Engineer: Which surface of the target, a DUF4192 family protein from Actinomycetota, does the minibinder cover?

The target sequence is: MPAPEAPDAAPAAPVSVRPAPVRCGTDALRVLFLSASQPLEPETLAFLLDRNGHGSVITVVSGTVDPDSVLAVTECLARAAEGLPHATALVLATVRPTGCVLPGDIDRWLEASDLAAAHGVDLIEWYIIGASGAQCPRDLLGEPERWAMLAPNARP

The starting binder is: GLRGFLRYDPDDDHLLTIALIETDPDRPLDEDAIVRAVLELRRLAAERIERGEVRIGEGYVPVEFDV

Predicted structure:
């Protein structure tokens, strides 16, 4: 009599689709533009990722017209990450519907990186989203991309 | 108070759960409330996804938090 052990097929998988990881700027921008207000409104978006590039919550803080708001949002998400196992990376975006990168944003990028790092979180990128598309203060500073800081190799 | 939202976008291969945190632009950000909201939305999203309560195509499910 053959063993009637349950086969590998799980008949009652949750309705949710397993998300593809976020591992590059293209992945991140798709998530950000799907989540951003339409029409664009002043807001700051943030999401935490595990080292495989998976995240399940995007935070949107509306009405962030102060350029320094990104620093408060960074600290909030980095503090939250301390209570979330596996949350080790942060992606940020600031929407400026009629604006662009500001002169102080290079310094804000550096300070946000330090704030996140103080909580054990790698700030991967900060996008400034406006009418002309997305810009990164990191790129203006000439720094290499940080996506390799994710450690996607899972060792059993 | 703060309000959280859950969203699932069936047209993308990424699972999106969106938390909208309303702020008063005339006041400083209430950072402790934001941290608490992020943690609670993450917990609620995980519970609802695990229970199969998030359905493709239904849009947002409001969740309220104490401030």
């Amino acid at each position: 009599m053959p063993a009637p052990e349950a086969p590998d097929a799980a008949p009652a998988a949750p309705v949710s689709v397993r998300p593809a990881p976020v591992r590059c700027g293209t992945d991140a921008l798709r998530v950000l533009f799907l989540s951003a207000s339409q029409p664009l409104e002043p807001e700051t978006l943030a999401f935490l990722l595990d080292r495989n590039g998976h995240g399940s919550v995007i935070t949107v803080v509306s009405g962030t017209v102060d350029p320094d708001s990104v620093l408060a949002v960074t600290e909030c998400l980095a503090r939250a990450a301390e209570g979330l196992p596996h949350a080790t990376a942060l992606v940020l975006a600031t929407v400026r519907p009629t604006g662009c990168v500001l002169p102080g944003d290079i310094d804000r990028w550096l300070e946000a990186s330090d704030l996140a790092a103080a909580h054990g979180v790698d700030l991967i990128e900060w996008y400034i989203i406006g009418a002309s598309g997305a810009q990164c203060p990191r790129d203006l500073l000439g720094e290499p991309e940080r996506w390799a800081m994710l450690a996607p190799n899972a060792r059993p | 108070g703060l309000r959280g939202f859950l969203r699932y976008d069936p047209d993308d291969d990424h699972l999106l759960t969106i938390a909208l945190i309303e702020t008063d632009p005339d006041r400083p950000l209430d950072e402790d409330a934001i941290v608490r909201a992020v943690l609670e939305l993450r917990r609620l999203a995980a519970e609802r996804i695990e229970r199969g309560e998030v359905r493709i195509g239904e849009g947002y499910v409001p969740v309220e938090f104490d401030v």

Analyst: The site spans a strand, a helix and nearby loops, though the starting binder has no reliable placement. All structures and binding effects here are computed, not measured, and reflect how a structure predictor judges the interface.

Engineer: Call the best design so far the template. What does the first trial do, with proline in place of the binder's Asp13, alanine in place of Leu16 and valine in place of Ile49?

Analyst: It is predicted to weaken binding. Proline might disturb the binder's second strand, but neither design docks convincingly, so contacts offer no explanation.

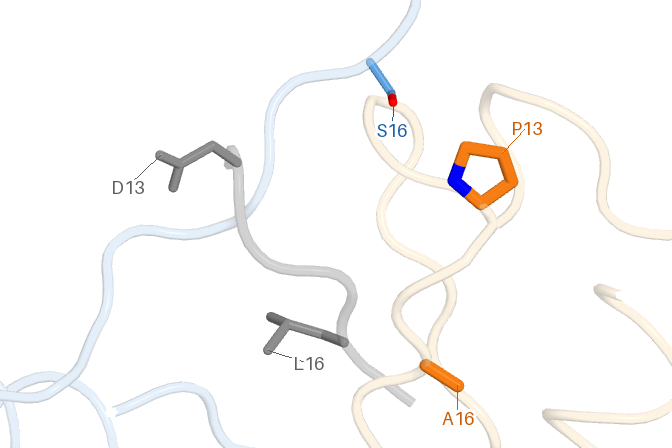
Binder Ala16 and Pro13 near target Ser16, with old side chains gray, new ones orange and target residues blue. Dashes in these pictures mark polar contacts in a single prediction; only those that persist from model to model count as bonds in the text.

Engineer: What about isoleucine in place of Leu6, proline in place of Ile21 and arginine in place of Leu39?

Analyst: Computed binding goes down. The mutations affect both strands and the helix, and with placement still uncertain, none can be singled out.

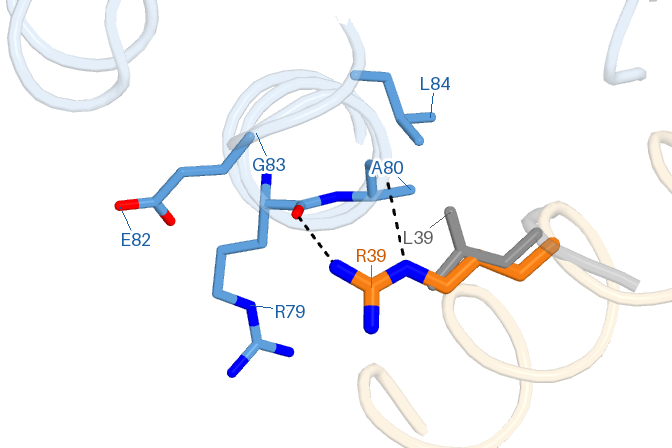
Arginine in place of Leu39, near target Ala80 and Leu84.

Engineer: And arginine in place of Ile21, alone?

Analyst: That is predicted to weaken binding too. Arginine suits strands less well than isoleucine does, but there are no dependable contacts to compare. The starting design remains the template.

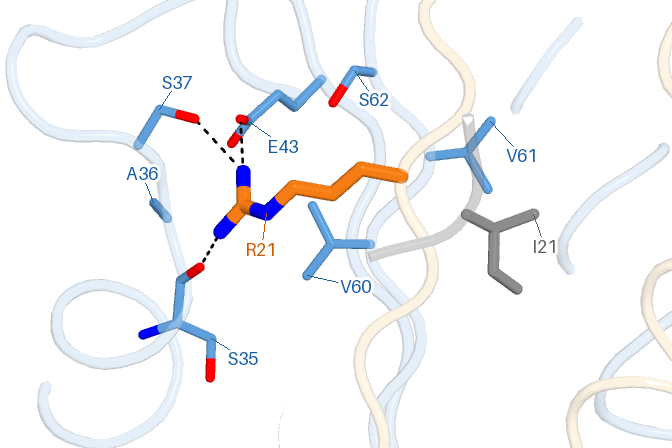
Arginine in place of Ile21, near target Val60, Val61 and Ser62.

Engineer: What comes of threonine in place of Asp12, phenylalanine in place of His14 and lysine in place of Glu31?

Analyst: Computed binding goes up, making this the template. The binder now has a defined position. Thr12, in a loop, rests against target Arg30, while Phe14, on the second strand, meets target Pro19, Ala20 and Val31. From the helix, Lys31 lies against target Ala72, Glu75 and Cys76, forming a salt bridge with Glu75. Reversing that charge plausibly turns repulsion into attraction, although the trial doesn't separate the three mutations.

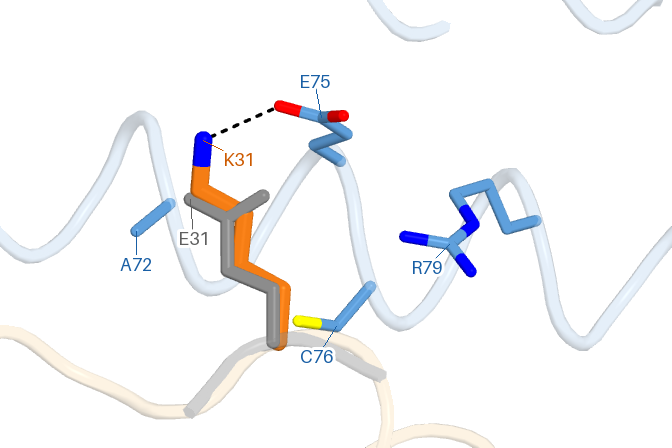
Lysine in place of Glu31, with target Ala72, Glu75, Cys76 and Arg79.

Engineer: How about glutamate in place of Thr17, aspartate in place of Ala19 and glycine in place of Leu20?

Analyst: Computed binding goes down sharply, and the placement becomes uncertain. In the template, Thr17 and Ala19 make backbone hydrogen bonds to the target strand, and Leu20 covers target Val60. Aspartate and glycine are poor strand formers, so they may undermine that pairing.

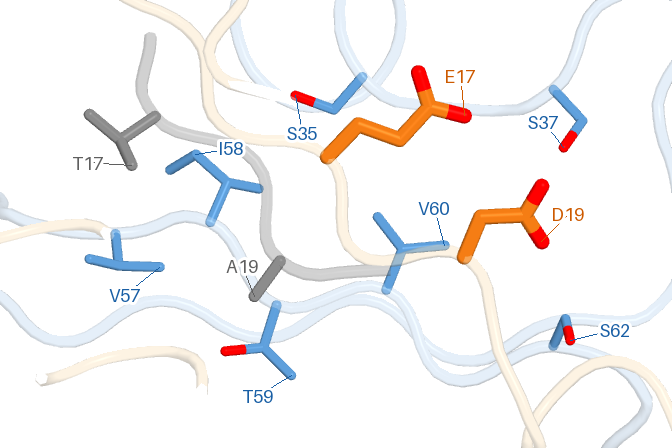
Binder Glu17 and Asp19, alongside target Val57 through Val60.

Engineer: And phenylalanine in place of Leu16, phenylalanine in place of Leu29 and asparagine in place of Asp32?

Analyst: They are predicted to weaken binding greatly, leaving no trustworthy docking. The template's Leu16 touches target Val31 and Leu34, its Leu29 grazes the target helix, and its Asp32 forms a salt bridge with target Arg79. Added bulk or the lost charge could be responsible.

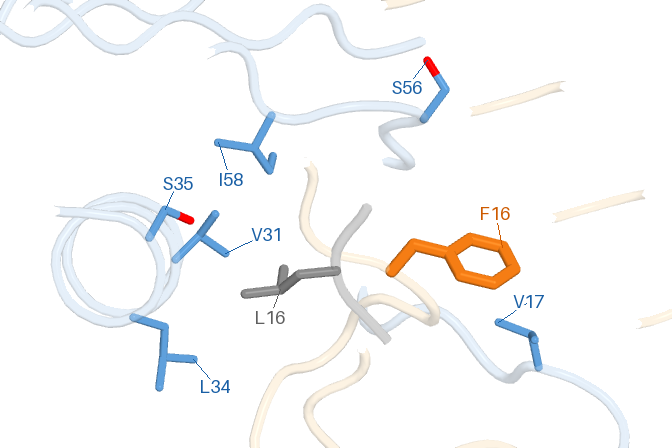
Phenylalanine in place of Leu16, near target Val31, Leu34 and Ile58.

Engineer: What happens with methionine in place of Phe14, tyrosine in place of Glu22 and tyrosine in place of Pro25?

Analyst: Computed binding goes down. The binder shifts, and position 14 trades its partners for target Asp50, Ser56 and His86. Tyr25 contacts target Gly63 and Val65 more fully than proline does, while position 22 still only skims target Ser62. Binder Asp9 and Leu16 both lose target Leu34, and Leu16 also loses Val31, which may outweigh the gains.

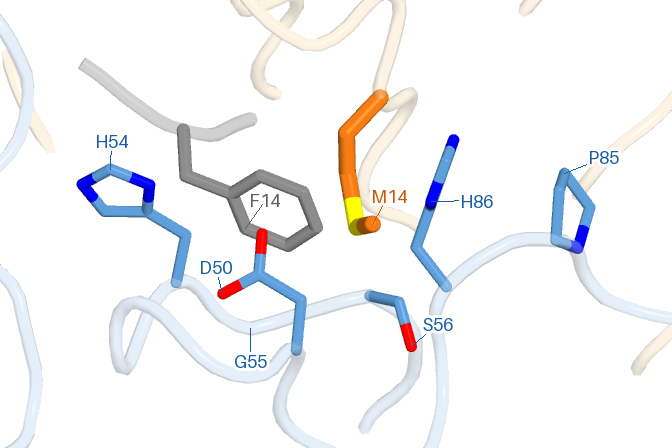
Methionine in place of Phe14, with target Asp50, Ser56 and His86.

Engineer: What about tryptophan in place of Phe14, arginine in place of Leu29 and leucine in place of Arg55?

Analyst: This set is predicted to weaken binding severely, with no settled placement. Tryptophan may be too large where Phe14 meets target Pro19. The two loop residues make only glancing contact in the template, but either could matter.

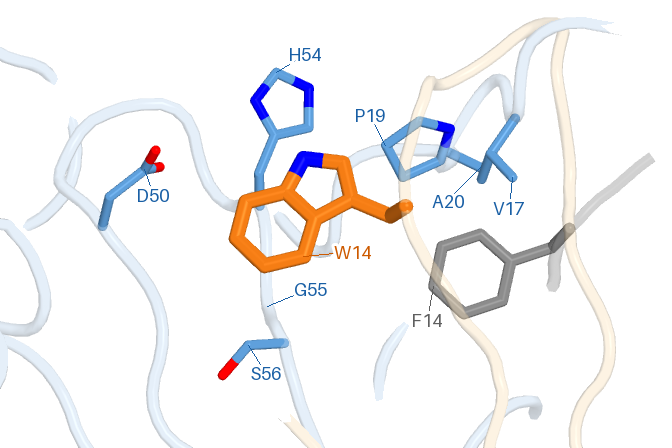
Tryptophan in place of Phe14, near target Pro19, Ala20 and His54.

Engineer: And arginine in place of Leu29 by itself?

Analyst: Computed binding again goes down steeply, so this mutation suffices to unsettle the docking. Leu29 only brushes target Val61, Ser69, Ala72 and Val73, but that mostly nonpolar patch probably accommodates a long, charged side chain poorly.

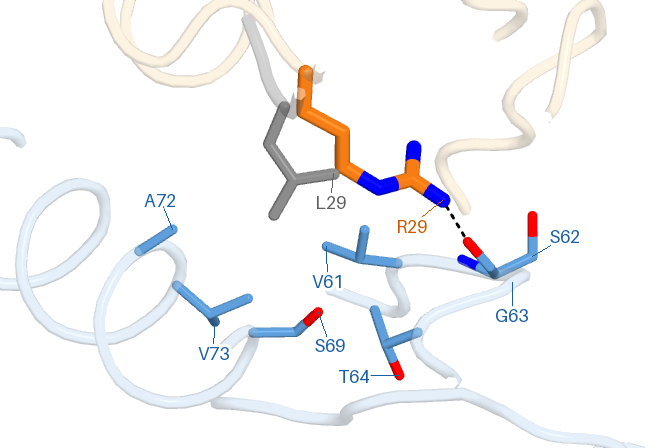
Arginine in place of Leu29, with target Val61, Ser69, Ala72 and Val73.

Engineer: What follows from tyrosine in place of Phe14, lysine in place of Ile21 and asparagine in place of Asp32?

Analyst: Together they are predicted to weaken binding greatly, and no clear arrangement emerges. The template's Ile21 sits against target Thr59 and Val61, while its backbone bonds to target Val60 and Ser62. Lysine may fit badly there, and asparagine again removes the charge facing target Arg79.

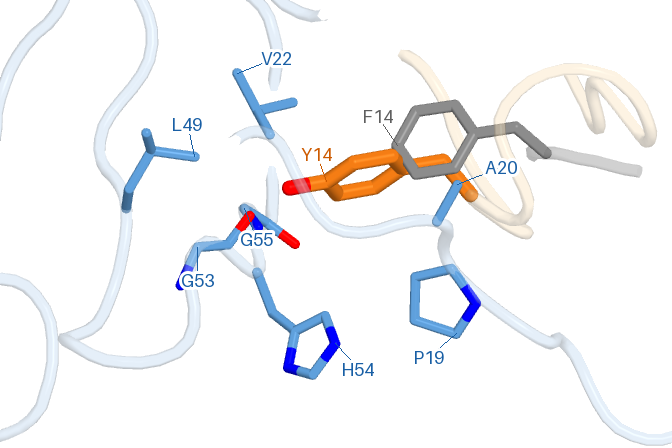
Tyrosine in place of Phe14, near target Pro19, Ala20 and His54.

Engineer: How about phenylalanine in place of Arg7?

Analyst: It is predicted to strengthen binding greatly, and this design becomes the template. On the first strand, Arg7 hydrogen-bonds to the backbone of target Leu34, whereas Phe7 lies against target Val17 and Arg18. The ring probably suits the valine and the arginine's hydrocarbon stem, without bringing like charges together. The binder shifts, giving up contacts with target Leu34, Arg30 and Ala20. Its Phe14 and Leu16 now reach target Ser56, and Leu16 also gains target Ile58.

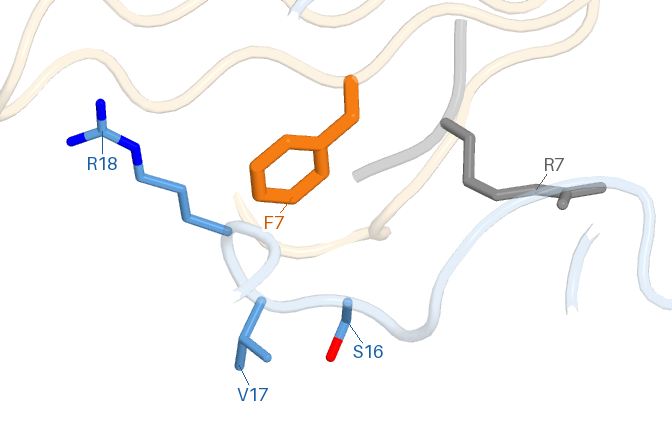
Phenylalanine in place of Arg7, with target Ser16, Val17 and Arg18.

Engineer: And aspartate in place of Ala19, valine in place of Thr23 and proline in place of Lys31?

Analyst: Computed binding goes far down, with no reliable docking. The template's Ala19 and Thr23 both pair with the target strand. Proline removes the salt bridge to target Glu75 and could distort the binder's helix, so several causes are possible.

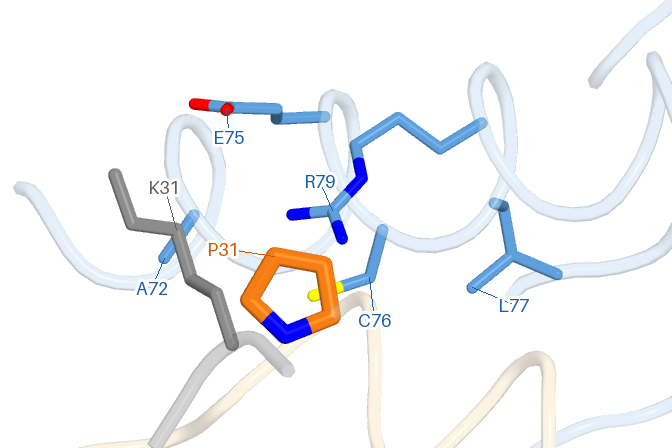
Proline in place of Lys31, near target Ala72, Glu75 and Cys76.

Engineer: What does glutamine in place of Leu29 do?

Analyst: It is predicted to weaken binding sharply, leaving the placement unresolved. In this template, Leu29 nestles against target Thr64, Ser69 and Ala72. Since neutral glutamine and charged arginine both fare badly, the position appears to need a hydrophobic side chain.

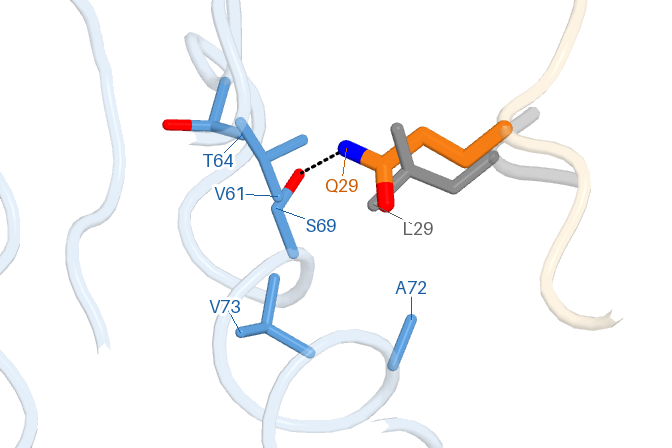
Glutamine in place of Leu29, with target Thr64, Ser69 and Ala72.

Engineer: And histidine in place of Phe14?

Analyst: Computed binding is about unchanged, and the template keeps phenylalanine. Phe14 contacts target Arg18, His54, Gly55 and Ser56. Histidine retains the His54 contact and hydrogen-bonds to the Gly55 backbone, perhaps offsetting the lost packing. Elsewhere, binder Leu16 gains target Val57, while Phe7 loses target Arg18.

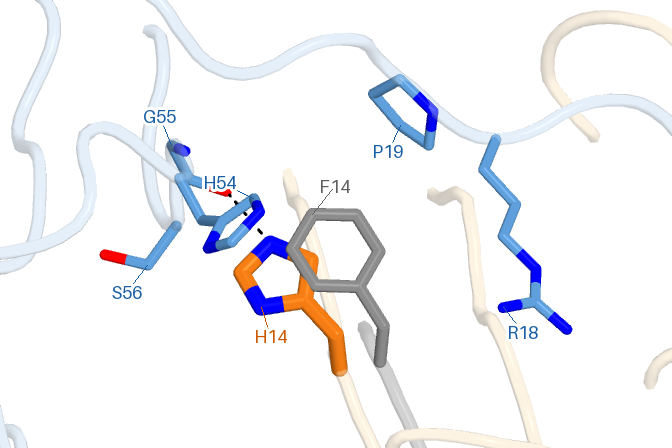
Histidine in place of Phe14, with target Arg18, His54 and Gly55.

Engineer: What about glutamate in place of Thr17, alone?

Analyst: Computed binding goes down heavily. Glutamate keeps threonine's backbone bonds to target Ser56 and Ile58 and even adds contact with target Val57, so local contacts don't explain it. The binder shifts, however, and despite some new packing, its Phe14 and Leu16 leave target Ser56 and its Thr23 loses backbone pairing with target Ser62. Branched threonine may hold the strand in better alignment.

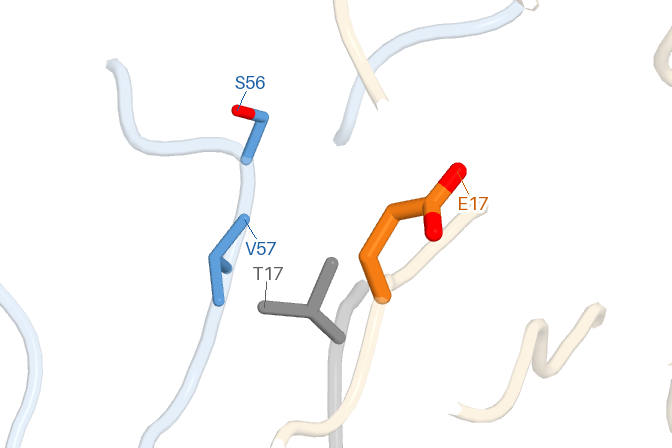
Glutamate in place of Thr17, beside target Ser56 and Val57.

Engineer: How does valine in place of Thr23 fare?

Analyst: This mutation is predicted to weaken binding greatly. Valine preserves backbone pairing with target Ser62 and touches target Val61 and Gly63, but lacks the hydroxyl that also bonds to the Ser62 backbone. Binder Ile21 loses a bond to that serine too. Given the similar shapes of valine and threonine, the hydroxyl is probably what matters.

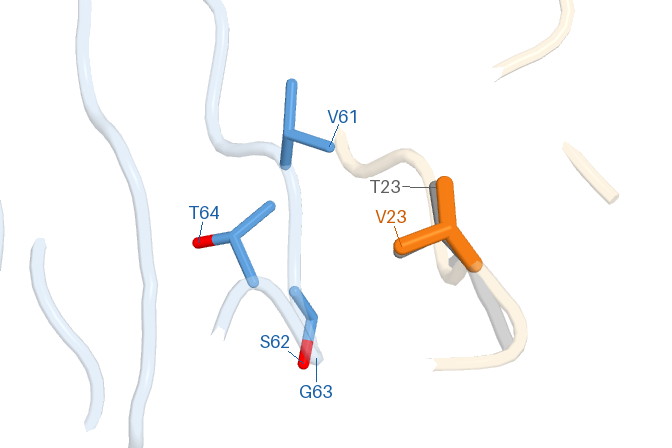
Valine in place of Thr23, with target Val61, Ser62 and Gly63.

Engineer: And arginine in place of Phe7, phenylalanine in place of Leu16 and methionine in place of Leu39?

Analyst: Computed binding goes down by a wide margin. Arg7 returns to the backbone of target Leu34, abandoning Val17 and Arg18. Position 16 exchanges target Pro19 and Ser56 for Val31, and position 39 exchanges target Ala80 for Gly83. The binder shifts, and its Thr23 unpairs from target Ser62. Losing Phe7 likely contributes, though the other mutations may too.

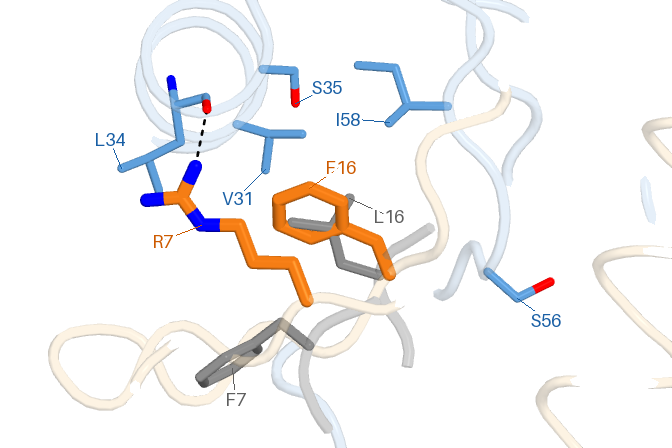
Binder Phe16 and Arg7, with target Val31, Leu34 and Ile58.

Engineer: Which design is best overall?

Analyst: The template carrying Phe7, Thr12, Phe14 and Lys31, whose predicted binding is far stronger than the starting binder's.

Its sequence is: GLRGFLFYDPDTDFLLTIALIETDPDRPLDKDAIVRAVLELRRLAAERIERGEVRIGEGYVPVEFDV

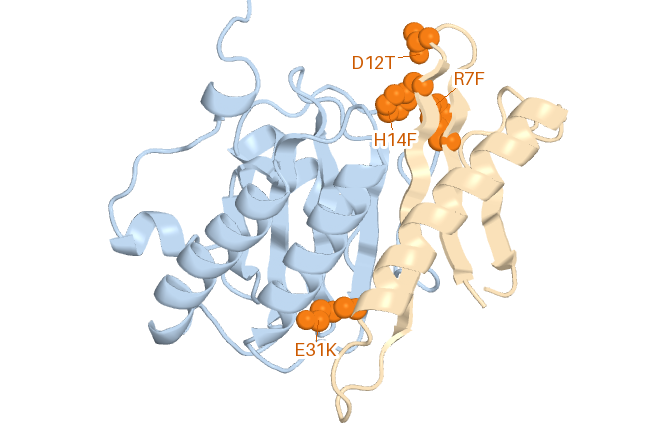
The whole complex, with the target pale blue, the binder pale orange and side chains that differ from the start as orange spheres.

Engineer: What does this target want from a binder?

Analyst: The predictions favor a strand whose positions 17, 19, 21 and 23 pair with the target backbone from Ser56 to Ser62, with threonine at 17 and 23. They favor phenylalanine at binder position 7, against target Val17 and Arg18, and leucine at 29, while 14 accepts phenylalanine or histidine. The preferred design also has Leu16 and Leu39 for nonpolar packing, and Lys31 and Asp32 opposite target Glu75 and Arg79, though no trial isolates these four.

The predictions argue against arginine at binder position 7, glutamate at 17, valine at 23 and polar or charged residues at 29. Less certainly, they also discourage proline, glycine or added charge in the middle of the pairing strand.